The site on the bacterial ribonuclease VapC poses a mixed chemical problem: glutamates and arginines lie alongside leucines, tyrosines and a short loop. A binder has to cover nonpolar surface while accommodating charges of both signs. The candidate here is a helical minibinder of 69 residues. All structures and binding effects are computed predictions, and none has been measured.

Target sequence: MLRAVIDTHALIWYLYGDSRLSLTARNFIEQVAEAGDQLAVSAITLAEMVYLGERERINPQTLERLIAEMASESTLLVEIPLNVAAVLTLKDVPRDIVPELPDRIITATAVSLKLPIITRDRKIQASAISVIW

Starting binder: SEEEELEARQIRRQIRIIDRFGADPEESEKVLKKFLEEIESSGLSKYFSEEEIEKLREIIEKFRRRRSQ

Folding the sequences together gives this model.
Amino acid sequence: MLRAVIDTHALIWYLYGDSRLSLTARNFIEQVAEAGDQLAVSAITLAEMVYLGERERINPQTLERLIAEMASESTLLVEIPLNVAAVLTLKDVPRDIVPELPDRIITATAVSLKLPIITRDRKIQASAISVIW
Amino acid sequence: SEEEELEARQIRRQIRIIDRFGADPEESEKVLKKFLEEIESSGLSKYFSEEEIEKLREIIEKFRRRRSQ
Repeated sequence: MLRAVIDTHALIWYLYGDSRLSLTARNFIEQVAEAGDQLAVSAITLAEMVYLGERERINPQTLERLIAEMASESTLLVEIPLNVAAVLTLKDVPRDIVPELPDRIITATAVSLKLPIITRDRKIQASAISVIW
Repeated sequence: SEEEELEARQIRRQIRIIDRFGADPEESEKVLKKFLEEIESSGLSKYFSEEEIEKLREIIEKFRRRRSQ
């Protein structure tokens, strides 16, 4: 079952073993994995990873390996496409609080699914969504 | 104990993730060495086969070699 939406940076930090991922977020992810439950990864996060790889901000092979990981059975990470429900929910994520469109879409996805979001960005809490950090 | 078994499964998952996705060889090697130390010194070794421990040593060596390049 889906337990949360993970944002782009939190996902990258989890994959890399990066200490910028908070202990709370890491423990939550491990609890989800242990329960056999899943985390939602927005297709927008995947698009951002293409961009980050092109700019060499992350290893370009990271996205390919992630896609292969998500294609395997019993995966922790599940892609969620951008759909009409998330688009309509953008109005509930004000631009003055979350100014970047990719971040707004990821947040709107969490709102539309009624799930918490794993993110370091505490400004997202003003969007009537629980933040895990 | 159940708590130790859970910790071992979490360590096993993190090793697999770092092996597959680790981007910084120095940081990856450091984290994996801490896991090896935890397995050997805290009584978790009974939850890992010798084959799994040898595999972890190989992954550590992989990142060590990347550091020296």

At the start, the binder's first helix provides most of the interface. Its Arg9 and Arg13 form salt bridges with target Glu34 and Glu30, respectively, while its Arg16 and Arg20 pair with target Glu69. Binder Ile17 and Phe21 cover target Leu15. Each round alters the working design, the best so far. Residues belong to the binder unless marked as the target's.

## Round 1

The changes are Gln14→Asn/Arg20→Tyr/Phe21→Leu. Gln14 grazes target Arg26 and Glu30, Arg20 bonds to target Glu69 and the Arg65 backbone, and Phe21 rests against target Leu15, Arg65 and Leu66. Predicted affinity decreases sharply. The variant cannot be placed reliably, and the lost charge and smaller hydrophobic side chain are both possible causes.

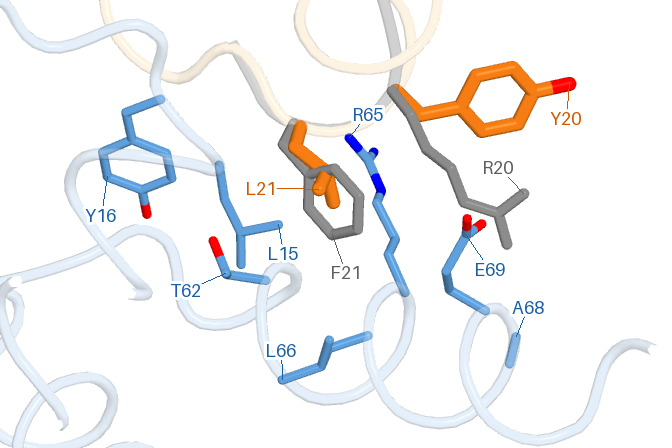
Phe21→Leu and Arg20→Tyr, overlaid on the earlier pose near target Leu15, Arg65, Leu66 and Glu69, with old side chains gray, new ones orange and target residues blue. In every panel, a dashed line is a polar contact in that particular model; some don't hold up in repeat predictions, and the text doesn't count them.

## Round 2

Glu27→Asn replaces a second-helix residue that makes no lasting contact with the target. The result is a large predicted gain, and the change is carried forward. Asn27 hydrogen-bonds to the backbone of target Tyr16 and Gly17, and Arg13 adds a salt bridge to target Glu34. A neutral amide can donate hydrogen bonds where a carboxylate cannot, and it may also relieve repulsion from nearby target Asp18.

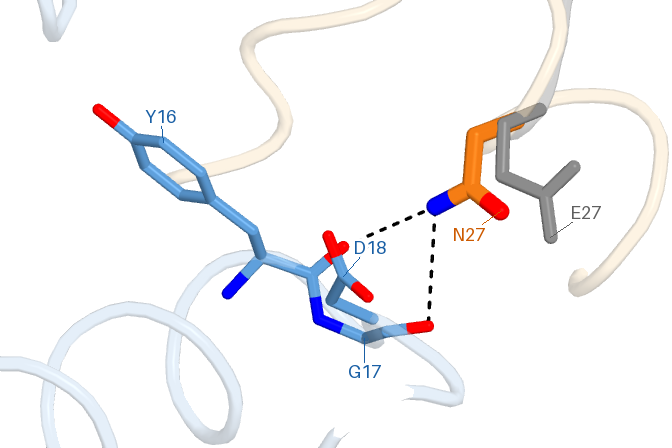
Glu27→Asn beside target Tyr16, Gly17 and Asp18.

## Round 3

Ala23→Glu alters a loop residue lying against target Tyr16. The variant ranks lower. Glu23 keeps that contact and hydrogen-bonds to target Asn59, but Asn27 loses its bond to target Tyr16, and Arg13 its bridge to target Glu34. The new bond apparently does not repay those losses.

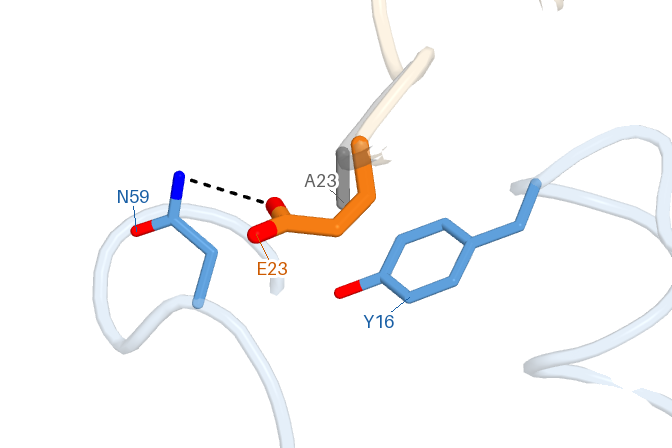
Ala23→Glu with target Tyr16 and Asn59.

## Round 4

Arg9→Asn exchanges a residue salt-bridged to target Glu34. This is predicted to be severely damaging, and no dependable binding arrangement emerges. Asparagine is short and neutral, so the position probably needs arginine's charge, its reach, or both.

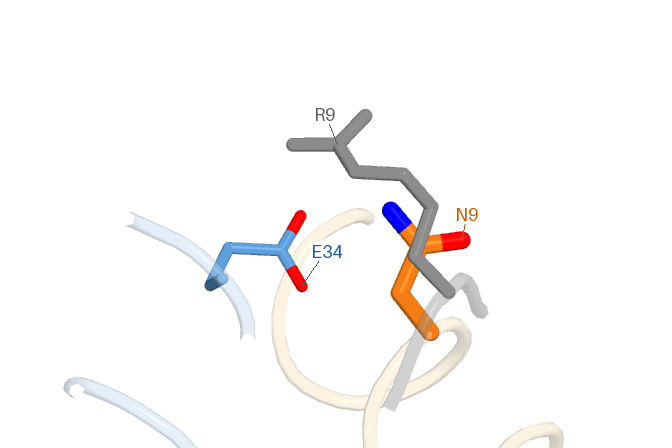
Arg9→Asn near target Glu34.

## Round 5

In Arg9→Trp/Ile18→Met, the old residues pair with target Glu34 and touch target Gly17, respectively. The predicted loss is large, and the binder's position becomes uncertain. Bulk may be no substitute for charge at position 9, though Met18 could also contribute.

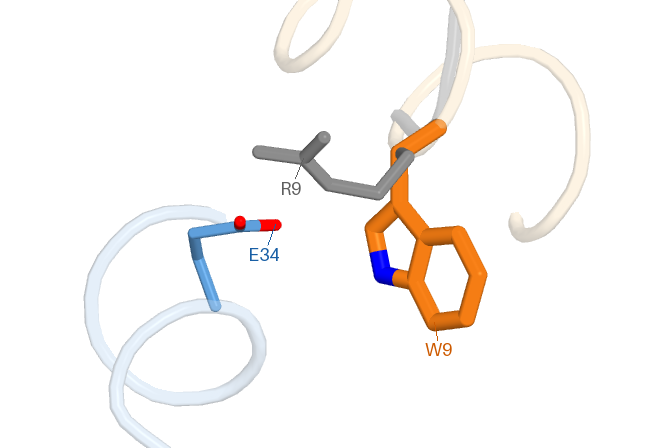
Arg9→Trp, overlaid on the earlier pose near target Glu34.

## Round 6

Arg20→Gln/Phe21→Tyr alters a salt-bridge partner of target Glu69 and the ring against target Leu15, Arg65 and Leu66. The variant ranks far lower. Gln20 keeps the backbone hydrogen bond to target Arg65, and Tyr21 keeps the ring contacts while bonding to target Glu69. That neutral bond may be a poor replacement for the lost ion pair.

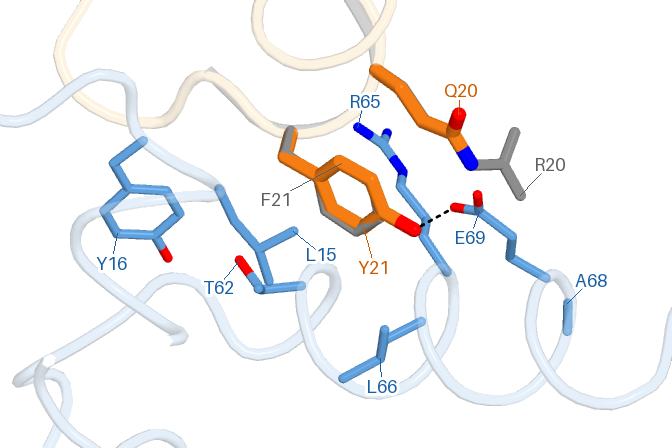
Phe21→Tyr and Arg20→Gln among target Leu15, Arg65, Leu66 and Glu69.

## Round 7

Leu6→Lys/Gln10→Ile changes residues that lean on target Glu34 and Glu30, respectively. Predicted affinity increases, and both enter the working design. Lys6 stays against target Glu34, and Ile10 spans both glutamates. Elsewhere, Arg9 nestles against target Glu34, Gln14 hydrogen-bonds to target Glu30 and Ile17 reaches target Tyr14, although Arg20 no longer pairs with target Glu69. Isoleucine may cover the glutamates' methylene groups while lysine complements their charge, but neither is tested alone.

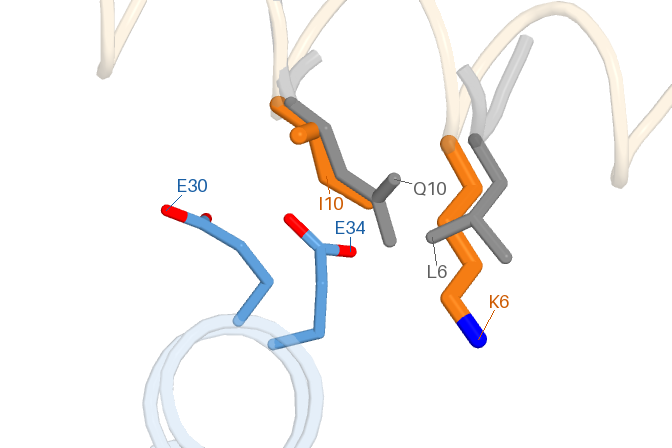
Gln10→Ile and Leu6→Lys with target Glu30 and Glu34.

## Round 8

Next comes Arg20→Lys/Ala23→Gly/Ser68→Leu. Arg20 lies along target Arg65 and bonds to its backbone, Ala23 touches target Tyr16, and Ser68 has no persistent partner on the target. The combination is predicted to be damaging. Lys20 bridges to target Glu69, but Gly23 hardly reaches target Tyr16 and Gln14 loses its bond to target Glu30. Leu68 remains outside the interface. Removing alanine's methyl group, which may also loosen the loop, is a plausible cost.

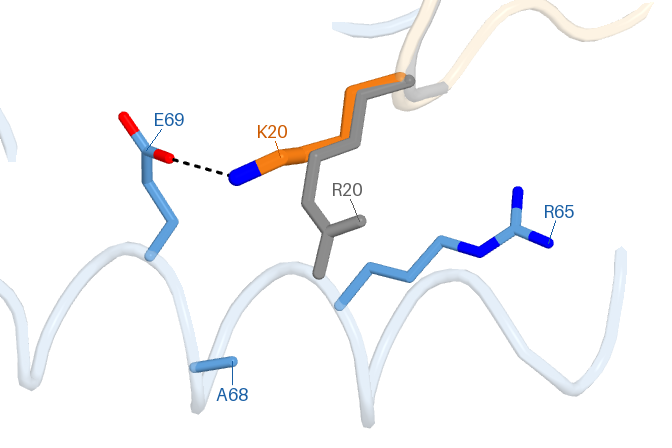
Arg20→Lys beside target Arg65, Ala68 and Glu69.

## Round 9

Ile10→Val/Arg20→Ser shortens the side chains against target Glu30 and Glu34 and against target Arg65. A large predicted loss follows. Val10 reaches only target Glu30, Ser20 retains just the backbone bond, and Asn27 lets go of target Gly17. Reduced coverage and lost charge may both matter.

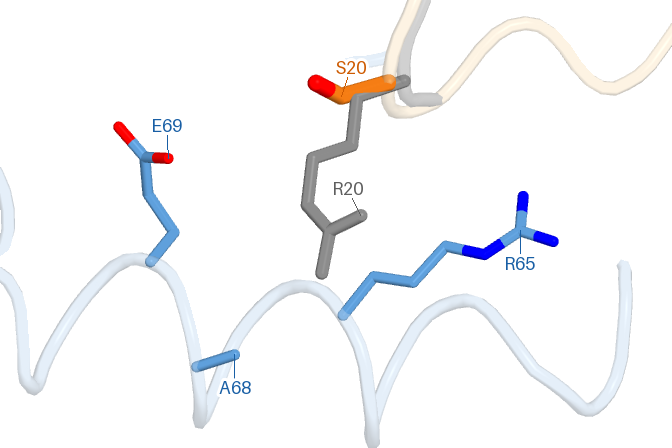
Arg20→Ser near target Arg65, Ala68 and Glu69.

## Round 10

The changes are Ile10→Gln/Gln14→Arg/Arg20→Glu. Ile10 covers target Glu30 and Glu34, Gln14 hydrogen-bonds to target Tyr14, Arg26 and Glu30, and Arg20 contacts target Arg65. The variant ranks far lower, with no trustworthy placement. Glu20 might be repelled by target Glu69, but the effects cannot be separated.

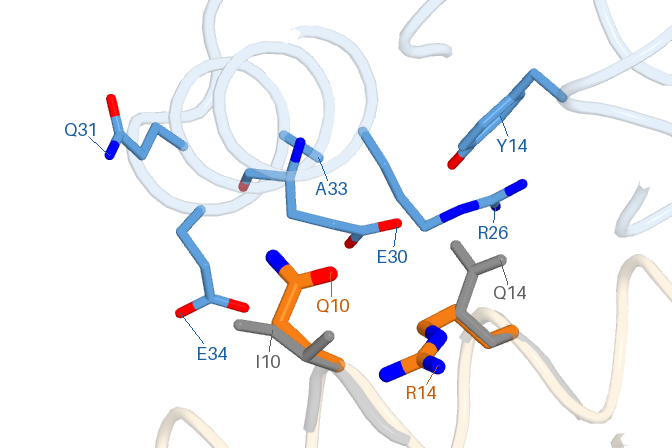
Gln14→Arg and Ile10→Gln, overlaid on the earlier pose near target Tyr14, Arg26, Glu30 and Glu34.

## Round 11

Arg9→Phe/Ala23→Asp replaces an ionic partner of target Glu34 and a neighbor of target Tyr16. Predicted affinity decreases steeply. Phe9 lies against target Ala33 and Glu34, and Asp23 still meets target Tyr16. Arg13 trades its bridge to target Glu34 for a hydrogen bond to target Tyr14, while Ile17 and Ile18 lose contacts. Leaving that glutamate without its salt bridges is a likely penalty.

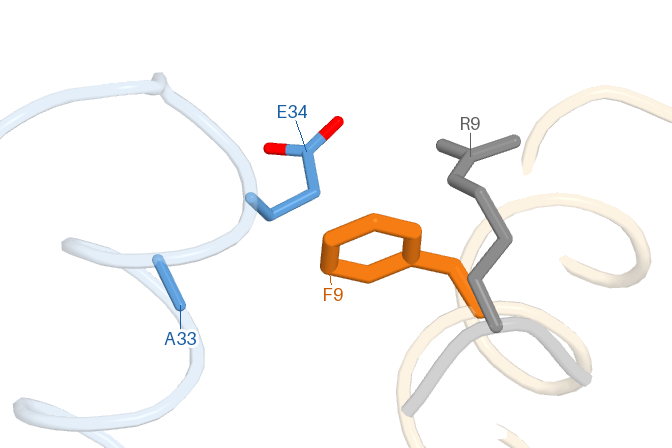
Arg9→Phe with target Ala33 and Glu34.

## Round 12

Ile10→Leu/Arg20→Asp alters the contacts with target Glu30 and Glu34 and with target Arg65. The pair is predicted to be highly damaging, and the complex is too uncertain to interpret. An acid near target Glu69 is suspect, so this says little about leucine itself.

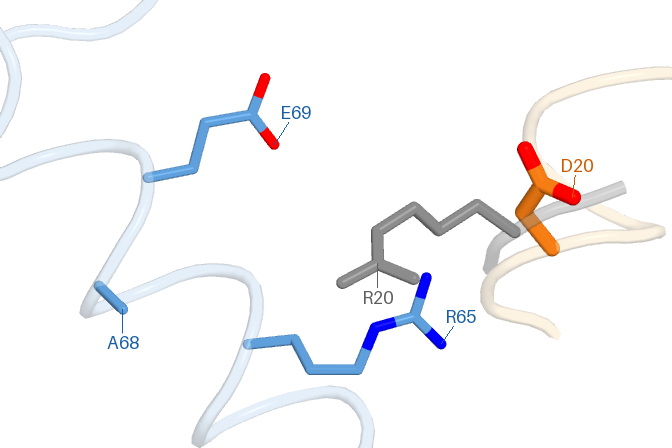
Arg20→Asp near target Arg65, Ala68 and Glu69.

## Round 13

With Arg9→Tyr/Ile18→His, the affected contacts are the salt bridge to target Glu34 and the packing against target Gly17. The design ranks much lower and finds no convincing pose. Tyrosine, like every other replacement at position 9, removes the charge, though His18 may share the responsibility.

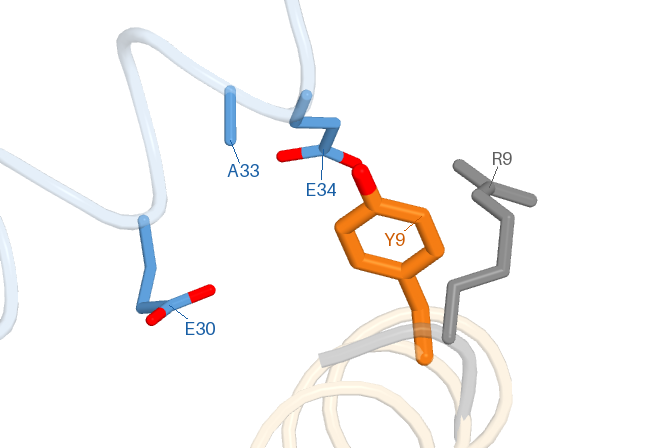
Arg9→Tyr near target Glu30, Ala33 and Glu34.

## Round 14

In Arg16→Lys/Ile17→Leu/Arg20→Met, the old residues respectively pair with target Glu69, cover target Tyr14 and Leu15, and contact target Arg65. The predicted loss is large. Lys16 preserves the salt bridge, Met20 touches target Glu69 and Phe21 reaches target Thr62. However, Leu17 misses target Leu15, and Asn27 loses its bond to target Tyr16. Altered branching at 17 and a neutral residue at 20 are both plausible causes.

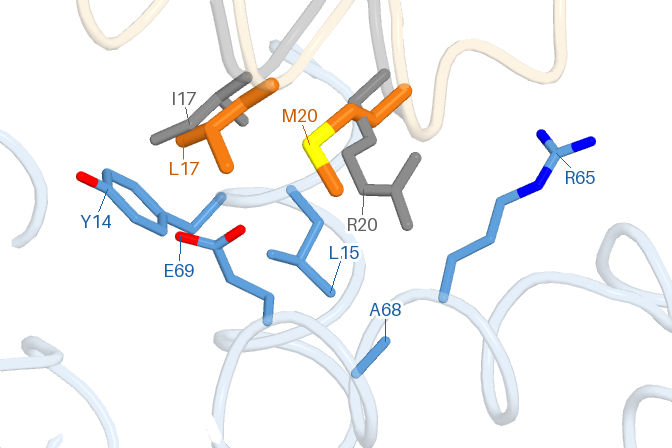
Arg20→Met and Ile17→Leu with target Tyr14, Leu15, Arg65 and Glu69.

## Round 15

Ile10→Tyr/Ile17→Lys/Arg20→Glu replaces residues against target Glu30 and Glu34, Tyr14 and Leu15, and Arg65, respectively. Predicted affinity decreases greatly, and the docking is unreliable. A charge on the nonpolar patch and an acid near target Glu69 could each be costly, as could the bulk of Tyr10.

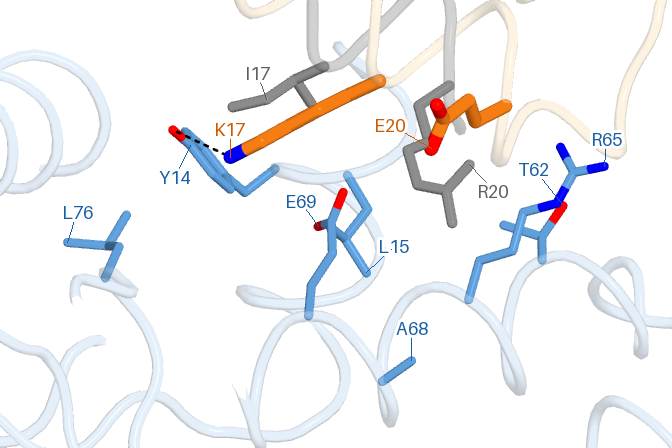
Ile17→Lys and Arg20→Glu near target Tyr14, Leu15, Arg65 and Glu69.

## Round 16

Ile10→Arg/Asn27→Ser changes the residue spanning target Glu30 and Glu34 and the amide bonded to the backbone of target Tyr16 and Gly17. The variant ranks far lower. Arg10 touches only target Glu30, without a salt bridge, and Ser27 makes no stable contact. Arg9, Ile17 and Ile18 also lose packing. Serine is probably too short, and the added charge at 10 evidently does not compensate.

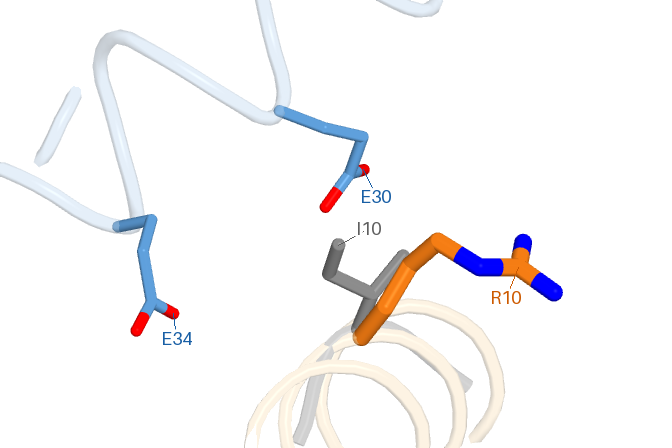
Ile10→Arg with target Glu30 and Glu34.

## Round 17

Arg20→Asn alone replaces the residue that lies along target Arg65 and bonds to its backbone. It brings a large predicted loss. The backbone bond survives, but the packing disappears, as does the bond from Asn27 to target Tyr16. This isolated change suggests that length, positive charge or both matter at position 20.

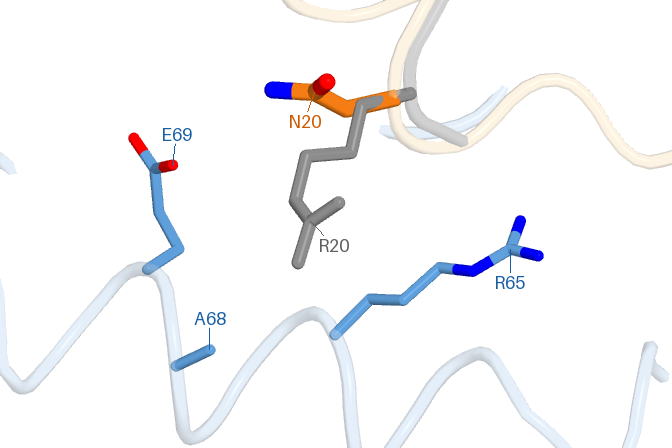
Arg20→Asn beside target Arg65, Ala68 and Glu69.

## Round 18

The changes are Gln14→Arg/Asp19→Asn/Arg20→Lys. Gln14 bonds to target Tyr14, Arg26 and Glu30, Asp19 has no regular target contact, and Arg20 meets target Arg65. The set is predicted to be advantageous and becomes the working design.

Lys20 keeps the backbone bond and bridges to target Glu69. Arg14 lies against target Glu30 and Arg26, despite sharing the latter's charge. Asn19 stays clear of the target, and Ile17 loses target Tyr14. A more positive binder may suit this acidic site. Still, Lys20 and Arg14 each appeared in a lower-ranked variant, so no single change earns the credit.

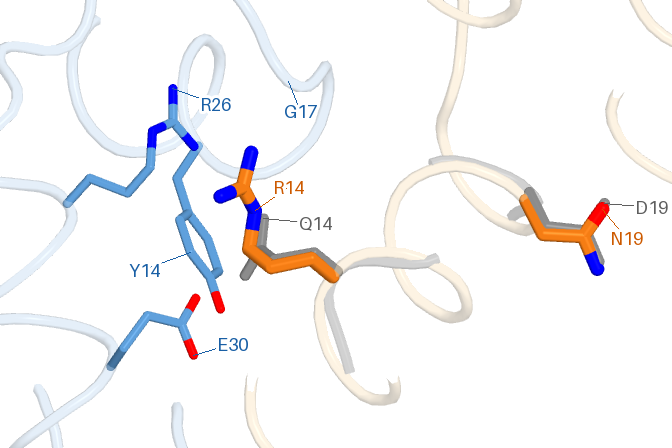
Gln14→Arg and Asp19→Asn near target Tyr14, Gly17, Arg26 and Glu30.

## Round 19

Lys6→Asn/Ile10→Tyr/Phe21→Tyr alters residues against target Glu34, against target Glu30 and Glu34, and against target Leu15, Arg65 and Leu66, respectively. The combination is predicted to be severely damaging, and its binding geometry is unresolved. Both tyrosines also occur in earlier losses, but never alone, so the cause remains open.

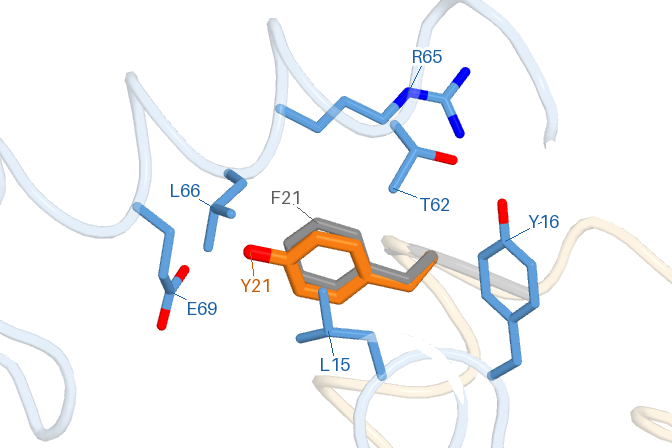
Phe21→Tyr, overlaid on the earlier pose near target Leu15, Arg65, Leu66 and Glu69.

## What the predictions favor

The best design comes from round 18. It ranks far higher than the start and has a confidently modelled interface, carrying Leu6→Lys/Gln10→Ile/Gln14→Arg/Asp19→Asn/Arg20→Lys/Glu27→Asn.

Final binder: SEEEEKEARIIRRRIRIINKFGADPENSEKVLKKFLEEIESSGLSKYFSEEEIEKLREIIEKFRRRRSQ

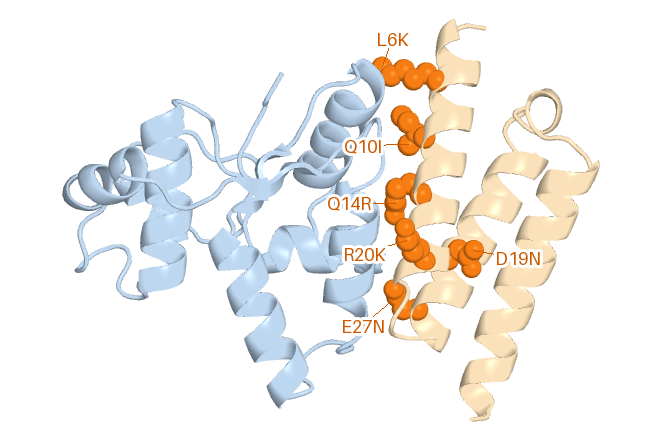
The final complex, with the target pale blue, the binder pale orange and side chains that differ from the start as orange spheres.

The predictions favor long, positive side chains facing the target's glutamates: Arg9 and Arg13 for target Glu34 and Glu30, and Arg16 with lysine or arginine at 20 near target Glu69. They also favor Asn27, whose amide meets the backbone of target Tyr16 and Gly17. Single changes support positions 9, 20 and 27 most directly.

Nonpolar residues complete the modelled fit: Ile10 across target Glu30 and Glu34, Ile17 and Phe21 on target Leu15, Ile18 at target Gly17, and a small Ala23 against target Tyr16. Lys6, Arg14 and Asn19 have support only in combination.

The predictions argue against neutral residues at 9, neutral or acidic ones at 20, and acids at 23 or 27. They also caution against adding a contact at the expense of the existing salt bridges or the hydrogen bonds from Asn27.